# Reviewing a minibinder against a Herpetosiphon PIN-like protein

A tryptophan on a beta strand marks the binding site considered here, on a DUF5615 family PIN-like protein from Herpetosiphon. The starting design is a 70-residue minibinder that lays two helices against this strand and the helices and loops around it.

Target sequence, possibly one domain of the protein: MKVRYLFDEHVSLRLKEALLRHNRSIEILGVGDHHELVFGSSDREILTFSEQQQYIFVTQDYNTMFTHITEHIAAGFQHCGGLVIRPLTPIGILAAALYEIWYCTDLEDWNSVIEWIPL

Starting binder: RRPGETRAQRLKRFEARMRRELRAPKKRVRRAQREAIRTARSPEDAQRALLRIMDDASVDFRAILDVPFQ

Predicted complex (target, then binder):
């Protein structure tokens, strides 16, 4: 299955735009873009949505998310993967890295792993 | 990154390397992260273990992908 990205609410709109300039067919959903993921949704709701709708979540602030990932896995759930943005990475470099992952891998390659982006 | 390499050539090289060389490291990371979460005694222990596993994996991925560290 092709990679699909869920950007948390802190991830820049400019990153979404930069990624789409690589290929407009890339599926990118931001928190607040979908009626089931309104602005202010809890990290648990974001993880549940990402698992059910098959998105890799992309986050800039991993501290709160790690707490919820731990609870999510302990409750017997999985996730479709997580990418944590390395601090101070230019948007162009992030977009290129996300494009390379989208182009070169399948969603299943990321099941239940969390990695830095760029790798 | 190799001098003179086009974007299409770079993508082909990355795809070939990811398919061939990243599969076993990714499986190892998946197993390690799941075990770290399952055996953690606190949320703080889980976070430290996850970050350590992610950092170690980044070193391996960069070496495999021939990407300069920066």
């Amino acid at each position: 299955m092709k990679v699909r990205y869920l950007f948390d609410e802190h991830v820049s709109l400019r990153l979404k735009e930069a990624l789409l300039r690589h290929n407009r067919s890339i599926e990118i959903l931001g928190v607040g873009d979908h009626h089931e993921l309104v602005f202010g949704s809890s990290d648990r709701e974001i993880l549940t949505f990402s698992e059910q709708q098959q998105y890799i979540f992309v986050t800039q602030d991993y501290n709160t998310m790690f707490t919820h990932i731990t609870e999510h896995i302990a409750a017997g759930f999985q996730h479709c993967g997580g990418l944590v943005i390395r601090p101070l990475t230019p948007i162009g470099i992030l977009a290129a890295a996300l494009y390379e992952i989208w182009y070169c891998t399948d969603l299943e390659d990321w099941n239940s792993v969390i990695e830095w982006i760029p790798l | 990154r190799r001098p003179g390499e086009t974007r299409a050539q770079r993508l082909k090289r990355f795809e070939a390397r990811m398919r061939r060389e990243l599969r076993a490291p990714k499986k190892r990371v998946r197993r390690a992260q799941r075990e770290a979460i399952r055996t953690a005694r606190s949320p703080e222990d889980a976070q430290r273990a996850l970050l350590r596993i992610m950092d170690d994996a980044s070193v391996d991925f960069r070496a495999i992908l021939d990407v300069p560290f920066q």

The binder's first helix runs from target Glu100 and Cys104, past the Trp110 loop, to Thr70 and Ile73. Its second helix covers target Phe66, Trp116 and Leu119. All structures, and all verdicts on whether a mutation strengthens, weakens or maintains binding, are computed rather than measured. Each step starts from the running best and is compared with it.

## Step 1: L51I

Binder Leu51, in the second helix, rests against target Tyr62, Phe66 and Trp116. Changing it to isoleucine is predicted to be harmless, though it is not adopted. Ile51 keeps Tyr62 and Phe66 but loses Trp116, while binder Phe14 picks up target Cys104. The aromatic patch seems to accept a differently branched hydrophobic side chain.

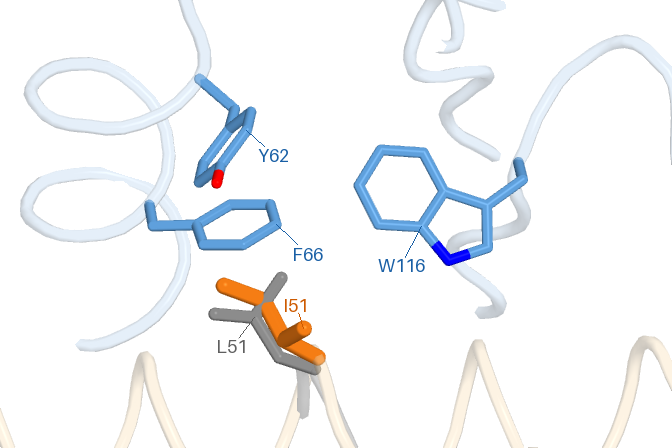
L51I, with the old side chain in gray, the new one in orange and target Tyr62, Phe66 and Trp116 in blue. Only one of the repeated predictions is pictured each time, with dashes for its possible hydrogen bonds; the text counts only contacts that most of the models share.

## Step 2: R62Y

Farther along the second helix, binder Arg62 leans on target Leu119. The tyrosine variant ranks far worse and is dropped. It cannot be placed reliably on the target, so its contacts are unknown. A rigid, neutral ring may be a poor substitute for a flexible, positive side chain here.

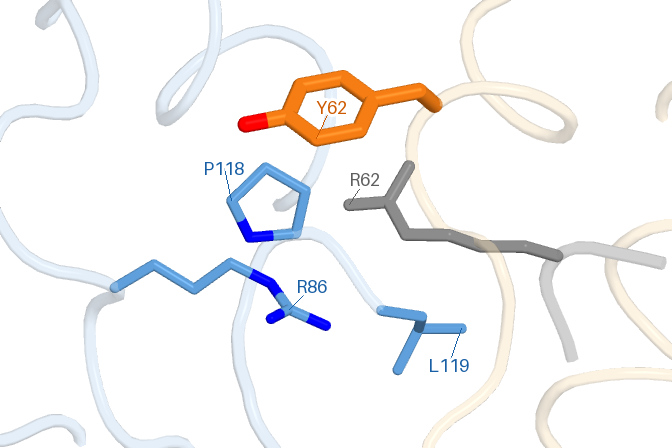
R62Y laid onto the earlier design's pose, with target Arg86, Pro118 and Leu119.

## Step 3: I37E

Glutamate replaces binder Ile37, which lies in the first helix against target Thr70 and Ile73. The result is a far poorer predicted binder and is discarded. No dependable pose emerges, but a plausible cause is the cost of stripping water from a carboxylate beside a largely nonpolar surface.

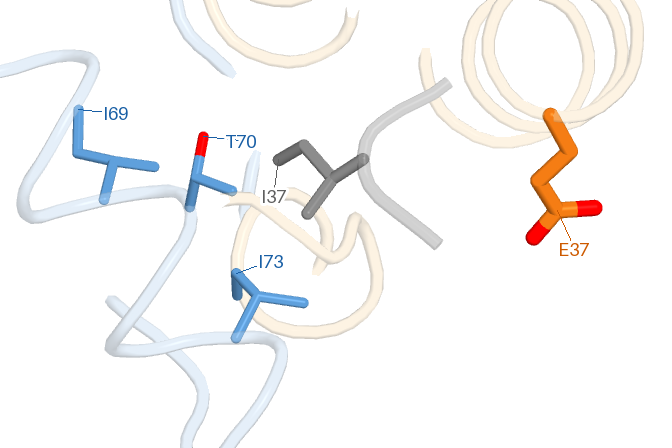
I37E superimposed on the earlier design's pose, with target Ile69, Thr70 and Ile73.

## Step 4: Q47L/D55E

In the second helix, binder Gln47 hydrogen-bonds to target Asn63 and touches Phe66, while binder Asp55 hydrogen-bonds to target Trp116. The double mutation ranks worse and is not kept. Leu47 retains Phe66, but its side chain cannot hydrogen-bond, and the longer Glu55 only grazes Trp116. Binder Arg7 also loses target His22 and Tyr99, and binder Arg10 loses target Glu100. The missing polar contacts probably matter, though neither mutation can be blamed individually.

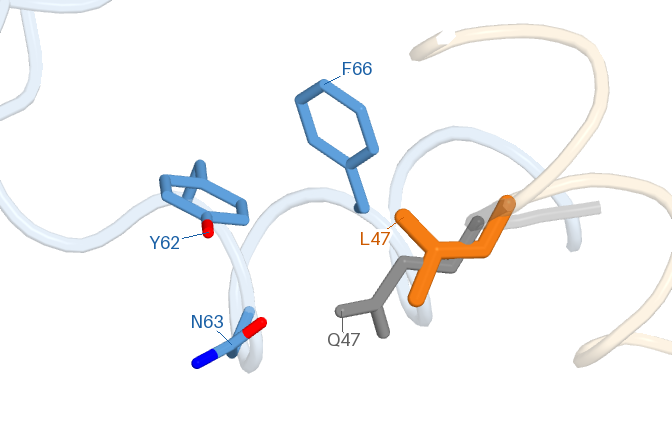
Q47L with target Tyr62, Asn63 and Phe66.

## Step 5: R10N

Binder Arg10, early in the first helix, forms a salt bridge with target Glu100. Asparagine here is predicted to be harmful, so arginine stays. The shorter, neutral Asn10 finds no lasting partner. Binder Arg7 also lets go of target His22 and Tyr99, and binder Met18 of target Thr105. The cost may reflect this wider loosening more than the salt bridge alone.

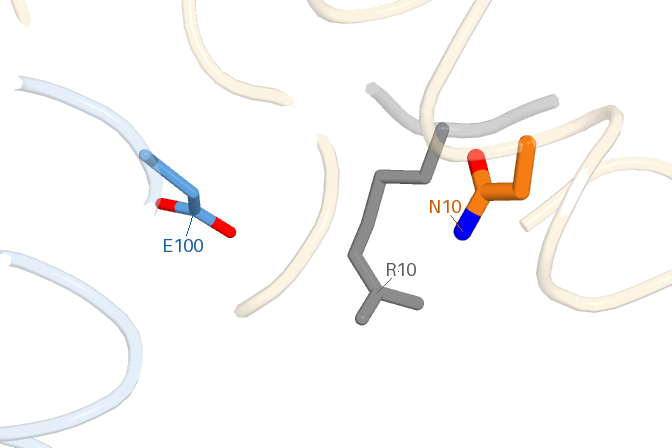
R10N with target Glu100.

## Step 6: A57L

Binder Ala57, in the second helix, only brushes target Glu115. With leucine in its place, the design is far inferior by the score and is set aside. Its placement on the target is uncertain. Perhaps the position has room only for a small side chain, and extra bulk disturbs how the helices sit.

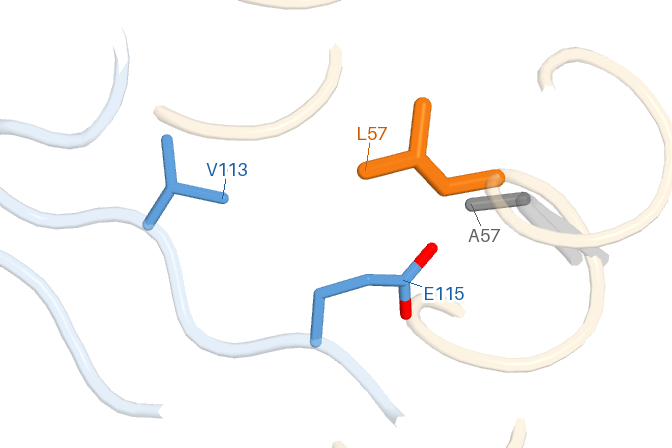
A57L with target Val113 and Glu115.

## Step 7: F61M

Methionine replaces binder Phe61, a second-helix residue lying against target Glu115 and Leu119. This design ranks far better and becomes the running best. Met61 keeps only Leu119, and the gains appear on the first helix: binder Leu22 meets target Thr105 and Asp109, and binder Lys26 forms a salt bridge with target Glu115. A slimmer, more flexible side chain may let that helix settle closer to the target.

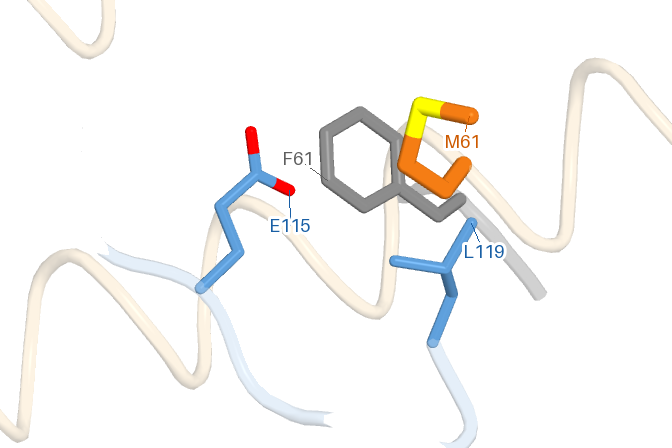
F61M with target Glu115 and Leu119.

## Step 8: E15Q

Binder Glu15, in the first helix, touches target Cys104. Exchanging its carboxylate for an amide is predicted to be very harmful, and glutamate is retained. Gln15 hydrogen-bonds to the backbone of target Tyr103, and binder Phe14 and Ser58 gain target Cys104 and Glu115, respectively. However, binder Arg7 and Leu11 leave target Tyr99, and binder Arg10 loses its salt bridge. The negative charge may help position this arginine-rich helix, but the contacts do not explain so large a drop.

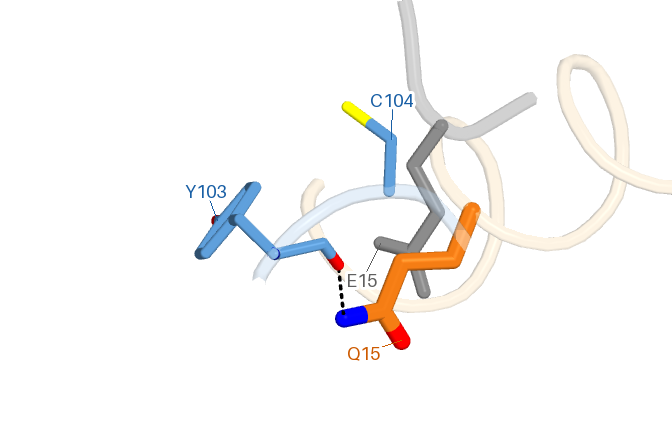
E15Q with target Tyr103 and Cys104.

## Step 9: K26L/S58A

Binder Lys26 lies on target Trp110 and pairs with Glu115, while binder Ser58 hydrogen-bonds to target Arg86. Making both nonpolar leaves the ranking about level, and the running best stands. Leu26 contacts target Asp109 and Trp110, and Ala58 contacts target Leu119. The first helix gains contacts at target Tyr103 and Cys104 but loses others at Tyr99 and Glu100. New packing may offset the lost polar bonds, or the two mutations may cancel each other.

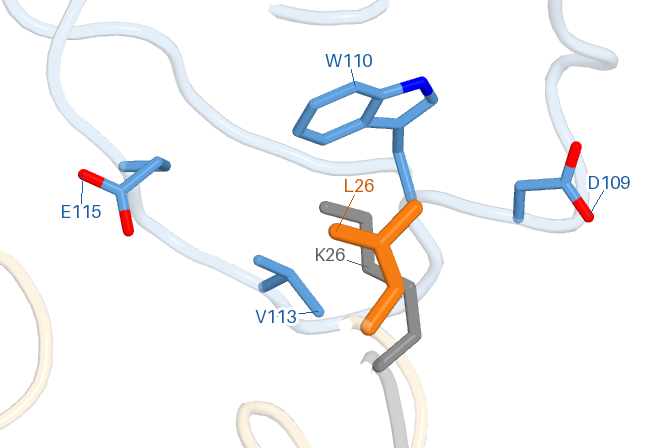
K26L with target Asp109, Trp110, Val113 and Glu115.

## Step 10: K26F

Binder Lys26, still engaging target Trp110 and Glu115, now becomes phenylalanine. The mutation is predicted to be helpful and is carried forward with F61M. Phe26 spreads across target Thr105, Asp109, Trp110 and Val113, and this broad contact plausibly repays the lost charge pair. Binder Glu15 and Arg19 also reach target Tyr103. The gain comes even though the binder loses its hold on target Tyr99 and the salt bridge from its Arg10 to target Glu100.

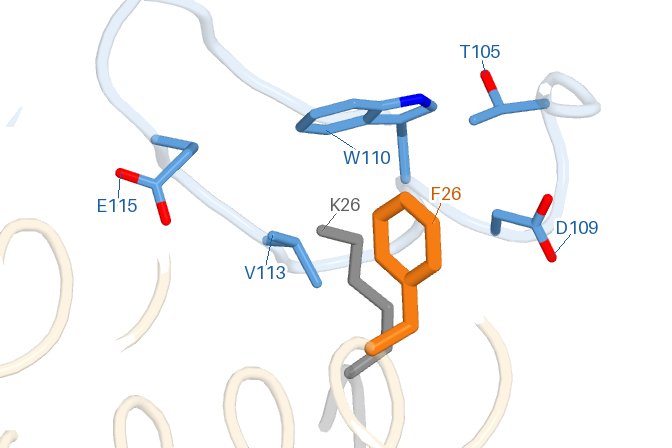
K26F with target Thr105, Asp109, Trp110, Val113 and Glu115.

## Step 11: A46D/A57L

Binder Ala46 and Ala57, both in the second helix, make only glancing contact with target Thr70 and Glu115, respectively. Mutating them together yields a far poorer predicted binder, which is rejected. The pose shifts, neither new side chain holds a steady contact, and binder Glu15 and Met18 lose target Tyr103 and Cys104. Since A57L alone ranks far worse in step 6, it could account for this result, and the effect of A46D remains unknown.

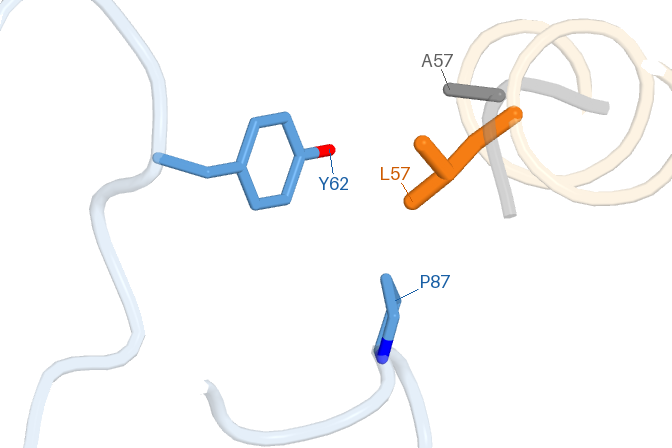
A57L with the old binder laid onto the new pose, beside target Tyr62 and Pro87.

## Step 12: L51F

Phenylalanine takes the place of binder Leu51 among target Tyr62, Phe66 and Trp116. The two designs rank about the same, so leucine stays. Phe51 touches the same rings. Binder Gln47 trades its hydrogen bond to target Asn63 for contact with Tyr62, and binder Ser58 gains a hydrogen bond to target Glu115. The patch apparently has room for another ring without rewarding it.

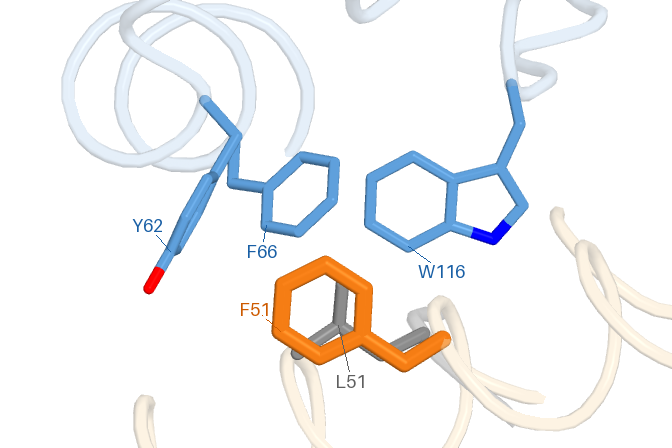
L51F with target Tyr62, Phe66 and Trp116.

## Step 13: M18R/F26L

In the first helix, binder Met18 touches target Cys104, and binder Phe26 covers target Thr105, Asp109, Trp110 and Val113. The double mutant is superior by the score and becomes the running best. Arg18 still touches Cys104, while Leu26 keeps just Asp109 and Trp110. Nearby, binder Glu15 hydrogen-bonds to target Tyr103, binder Leu22 reaches target Cys104, and binder Arg23 forms a salt bridge with target Asp106. Binder Arg30 and Ser58 lose target Val113 and Leu119, respectively.

Added positive charge may suit this acidic stretch of the target, and a smaller residue 26 may let the helix reseat. Neither mutation is tested alone, so the credit belongs to the pair.

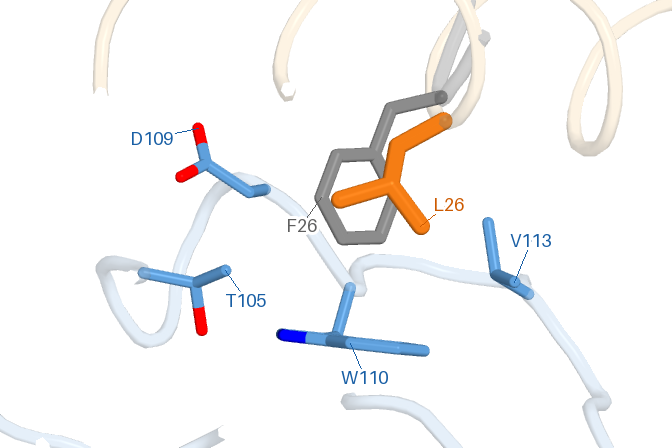
F26L with target Thr105, Asp109, Trp110 and Val113.

## Step 14: I37Q/L51M

Binder Ile37 now sits against target Thr70, Ile73 and Ala74, and binder Leu51 against target Phe66 and Trp116. Together these mutations are predicted to be harmless, but they are not carried forward. Met51 keeps the same partners, whereas Gln37 merely skims target Ile69, Thr70 and Ile73. Tolerance of a neutral amide suggests that charge is the difficulty in step 3, although the surrounding sequence differs.

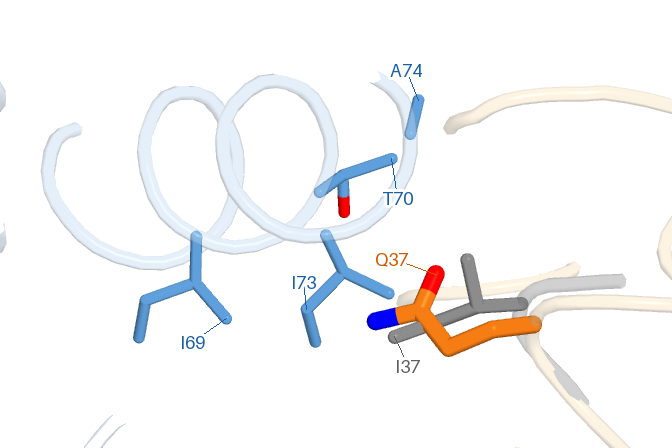
I37Q with target Ile69, Thr70, Ile73 and Ala74.

## Step 15: R19Q

Binder Arg19, in the first helix, hydrogen-bonds to the target backbone at Tyr103 and Thr105 and pairs with Asp106, but also lies near the positive target Lys2. Glutamine ranks about equally, leaving the running best unchanged. Gln19 touches target Cys104 and Thr105 and hydrogen-bonds to Asp106, which loses its salt bridge with binder Arg23. Relief from repulsion may balance the lost charge pairs.

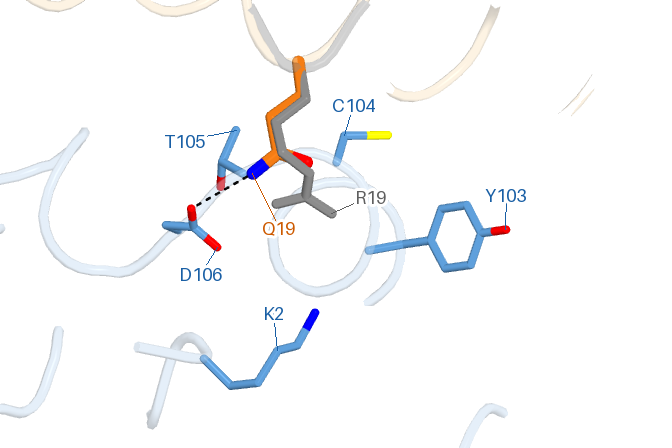
R19Q with target Lys2, Tyr103, Cys104, Thr105 and Asp106.

## Step 16: R30S

From the first helix, binder Arg30 hydrogen-bonds to the target backbone at Glu108, Asp109 and Asn111. Shortening it to serine makes little predicted difference and is not adopted. Ser30 keeps the bond to Asn111, and binder Arg34 settles on target Ile73. The other bonds may be worth little because water can replace them.

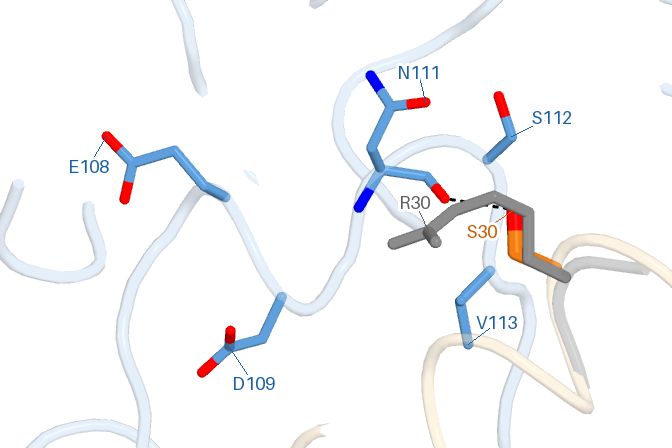
R30S with target Glu108, Asp109, Asn111, Ser112 and Val113.

## Step 17: E15A

Binder Glu15 now both rests on target Tyr103 and hydrogen-bonds to it. The alanine variant ranks worse and is dropped. Ala15 touches target Tyr103 and Cys104 without the hydrogen bond. Binder Arg18 gains a salt bridge to target Glu100, but binder Arg19, Leu22 and Arg23 lose interactions with target Thr105, Cys104 and Asp106, respectively. Together with step 8, this suggests that glutamate helps seat the first helix in a way neither neutral replacement reproduces.

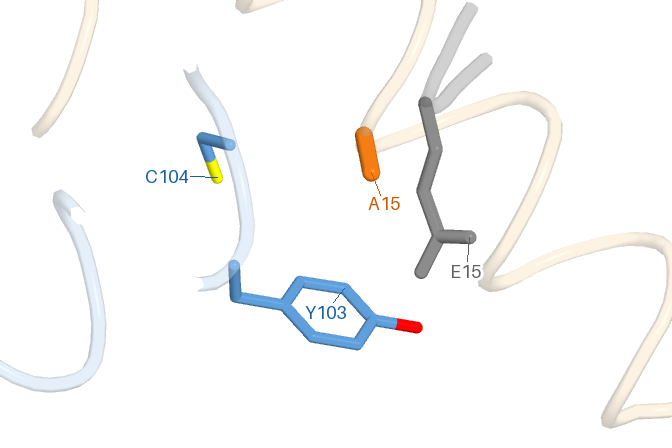
E15A with target Tyr103 and Cys104.

## Step 18: R30M

Methionine replaces binder Arg30, the partner of the target backbone at Glu108, Asp109 and Asn111. By the score the variant is about even, and arginine remains. Met30 gives up those hydrogen bonds and lies against target Ser112. As with serine, the arginine's network appears dispensable.

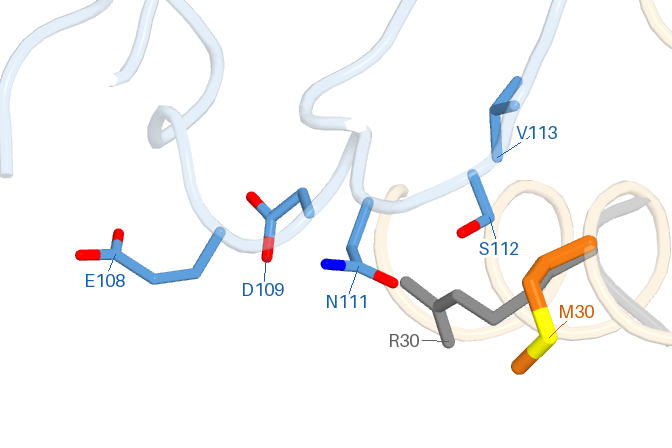
R30M with target Glu108, Asp109, Asn111, Ser112 and Val113.

## Step 19: R34M

Binder Arg34, in the first helix, has only a faint contact with target Ile73. Methionine gives a comparable predicted binder and is not kept. Met34 has no consistent partner, binder Arg30 loses its bonds to target Asp109 and Asn111, and binder Ile37 loses target Ala74. Position 34 seems peripheral to the interface.

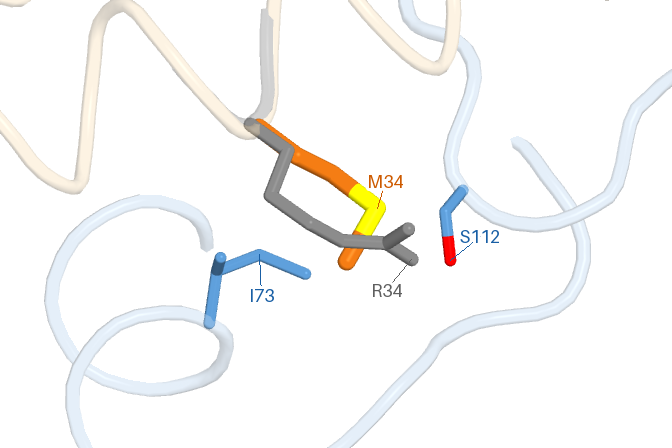
R34M with target Ile73 and Ser112.

## The resulting design

The overall best is the design from step 13, which differs from the start by M18R/K26L/F61M. It ranks far better than the starting binder, and its interface is predicted with confidence.

Final binder: RRPGETRAQRLKRFEARRRRELRAPLKRVRRAQREAIRTARSPEDAQRALLRIMDDASVDMRAILDVPFQ

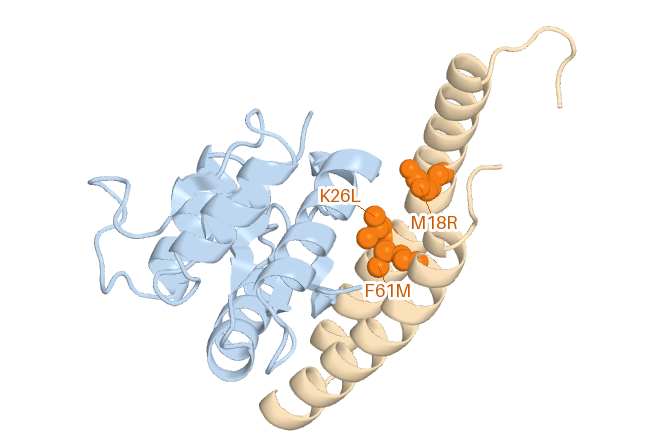
The whole final complex, with the target in pale blue, the binder in pale orange and the side chains that differ from the start as orange spheres.

## What this target wants from a binder

On the second helix, the predictions favor a hydrophobic face, with binder Leu50, Leu51 and Met54 covering the target's Phe66 and Trp116 patch. Position 51 accepts isoleucine, phenylalanine or, in a double mutant, methionine. Binder Gln47 and Asp55 flank this face with hydrogen bonds, and changing both is predicted to cost binding. Methionine is strongly preferred to phenylalanine at binder position 61. Binder Leu50 and Met54 are untested, as is Gln33, which bonds to the backbone of target Ile114, so their importance rests on modelled contacts alone.

On the first helix, the predictions favor glutamate at 15 beside target Tyr103, and nonpolar side chains at 22 and 26 along the target stretch from Cys104 to Trp110. Phenylalanine at 26 outranks lysine, and leucine there combined with Arg18 ranks better still. Binder Arg19 and Arg23 complement the acidic loop, although glutamine serves about as well at 19. Binder positions 30 and 34 tolerate the replacements tried.

The predictions argue against bulk at binder position 57, negative charge at 37, tyrosine for Arg62, asparagine for Arg10, and glutamine or alanine for Glu15. Because both gains and losses often come with changed contacts far from the mutation, each candidate is best judged by how both helices sit on the target.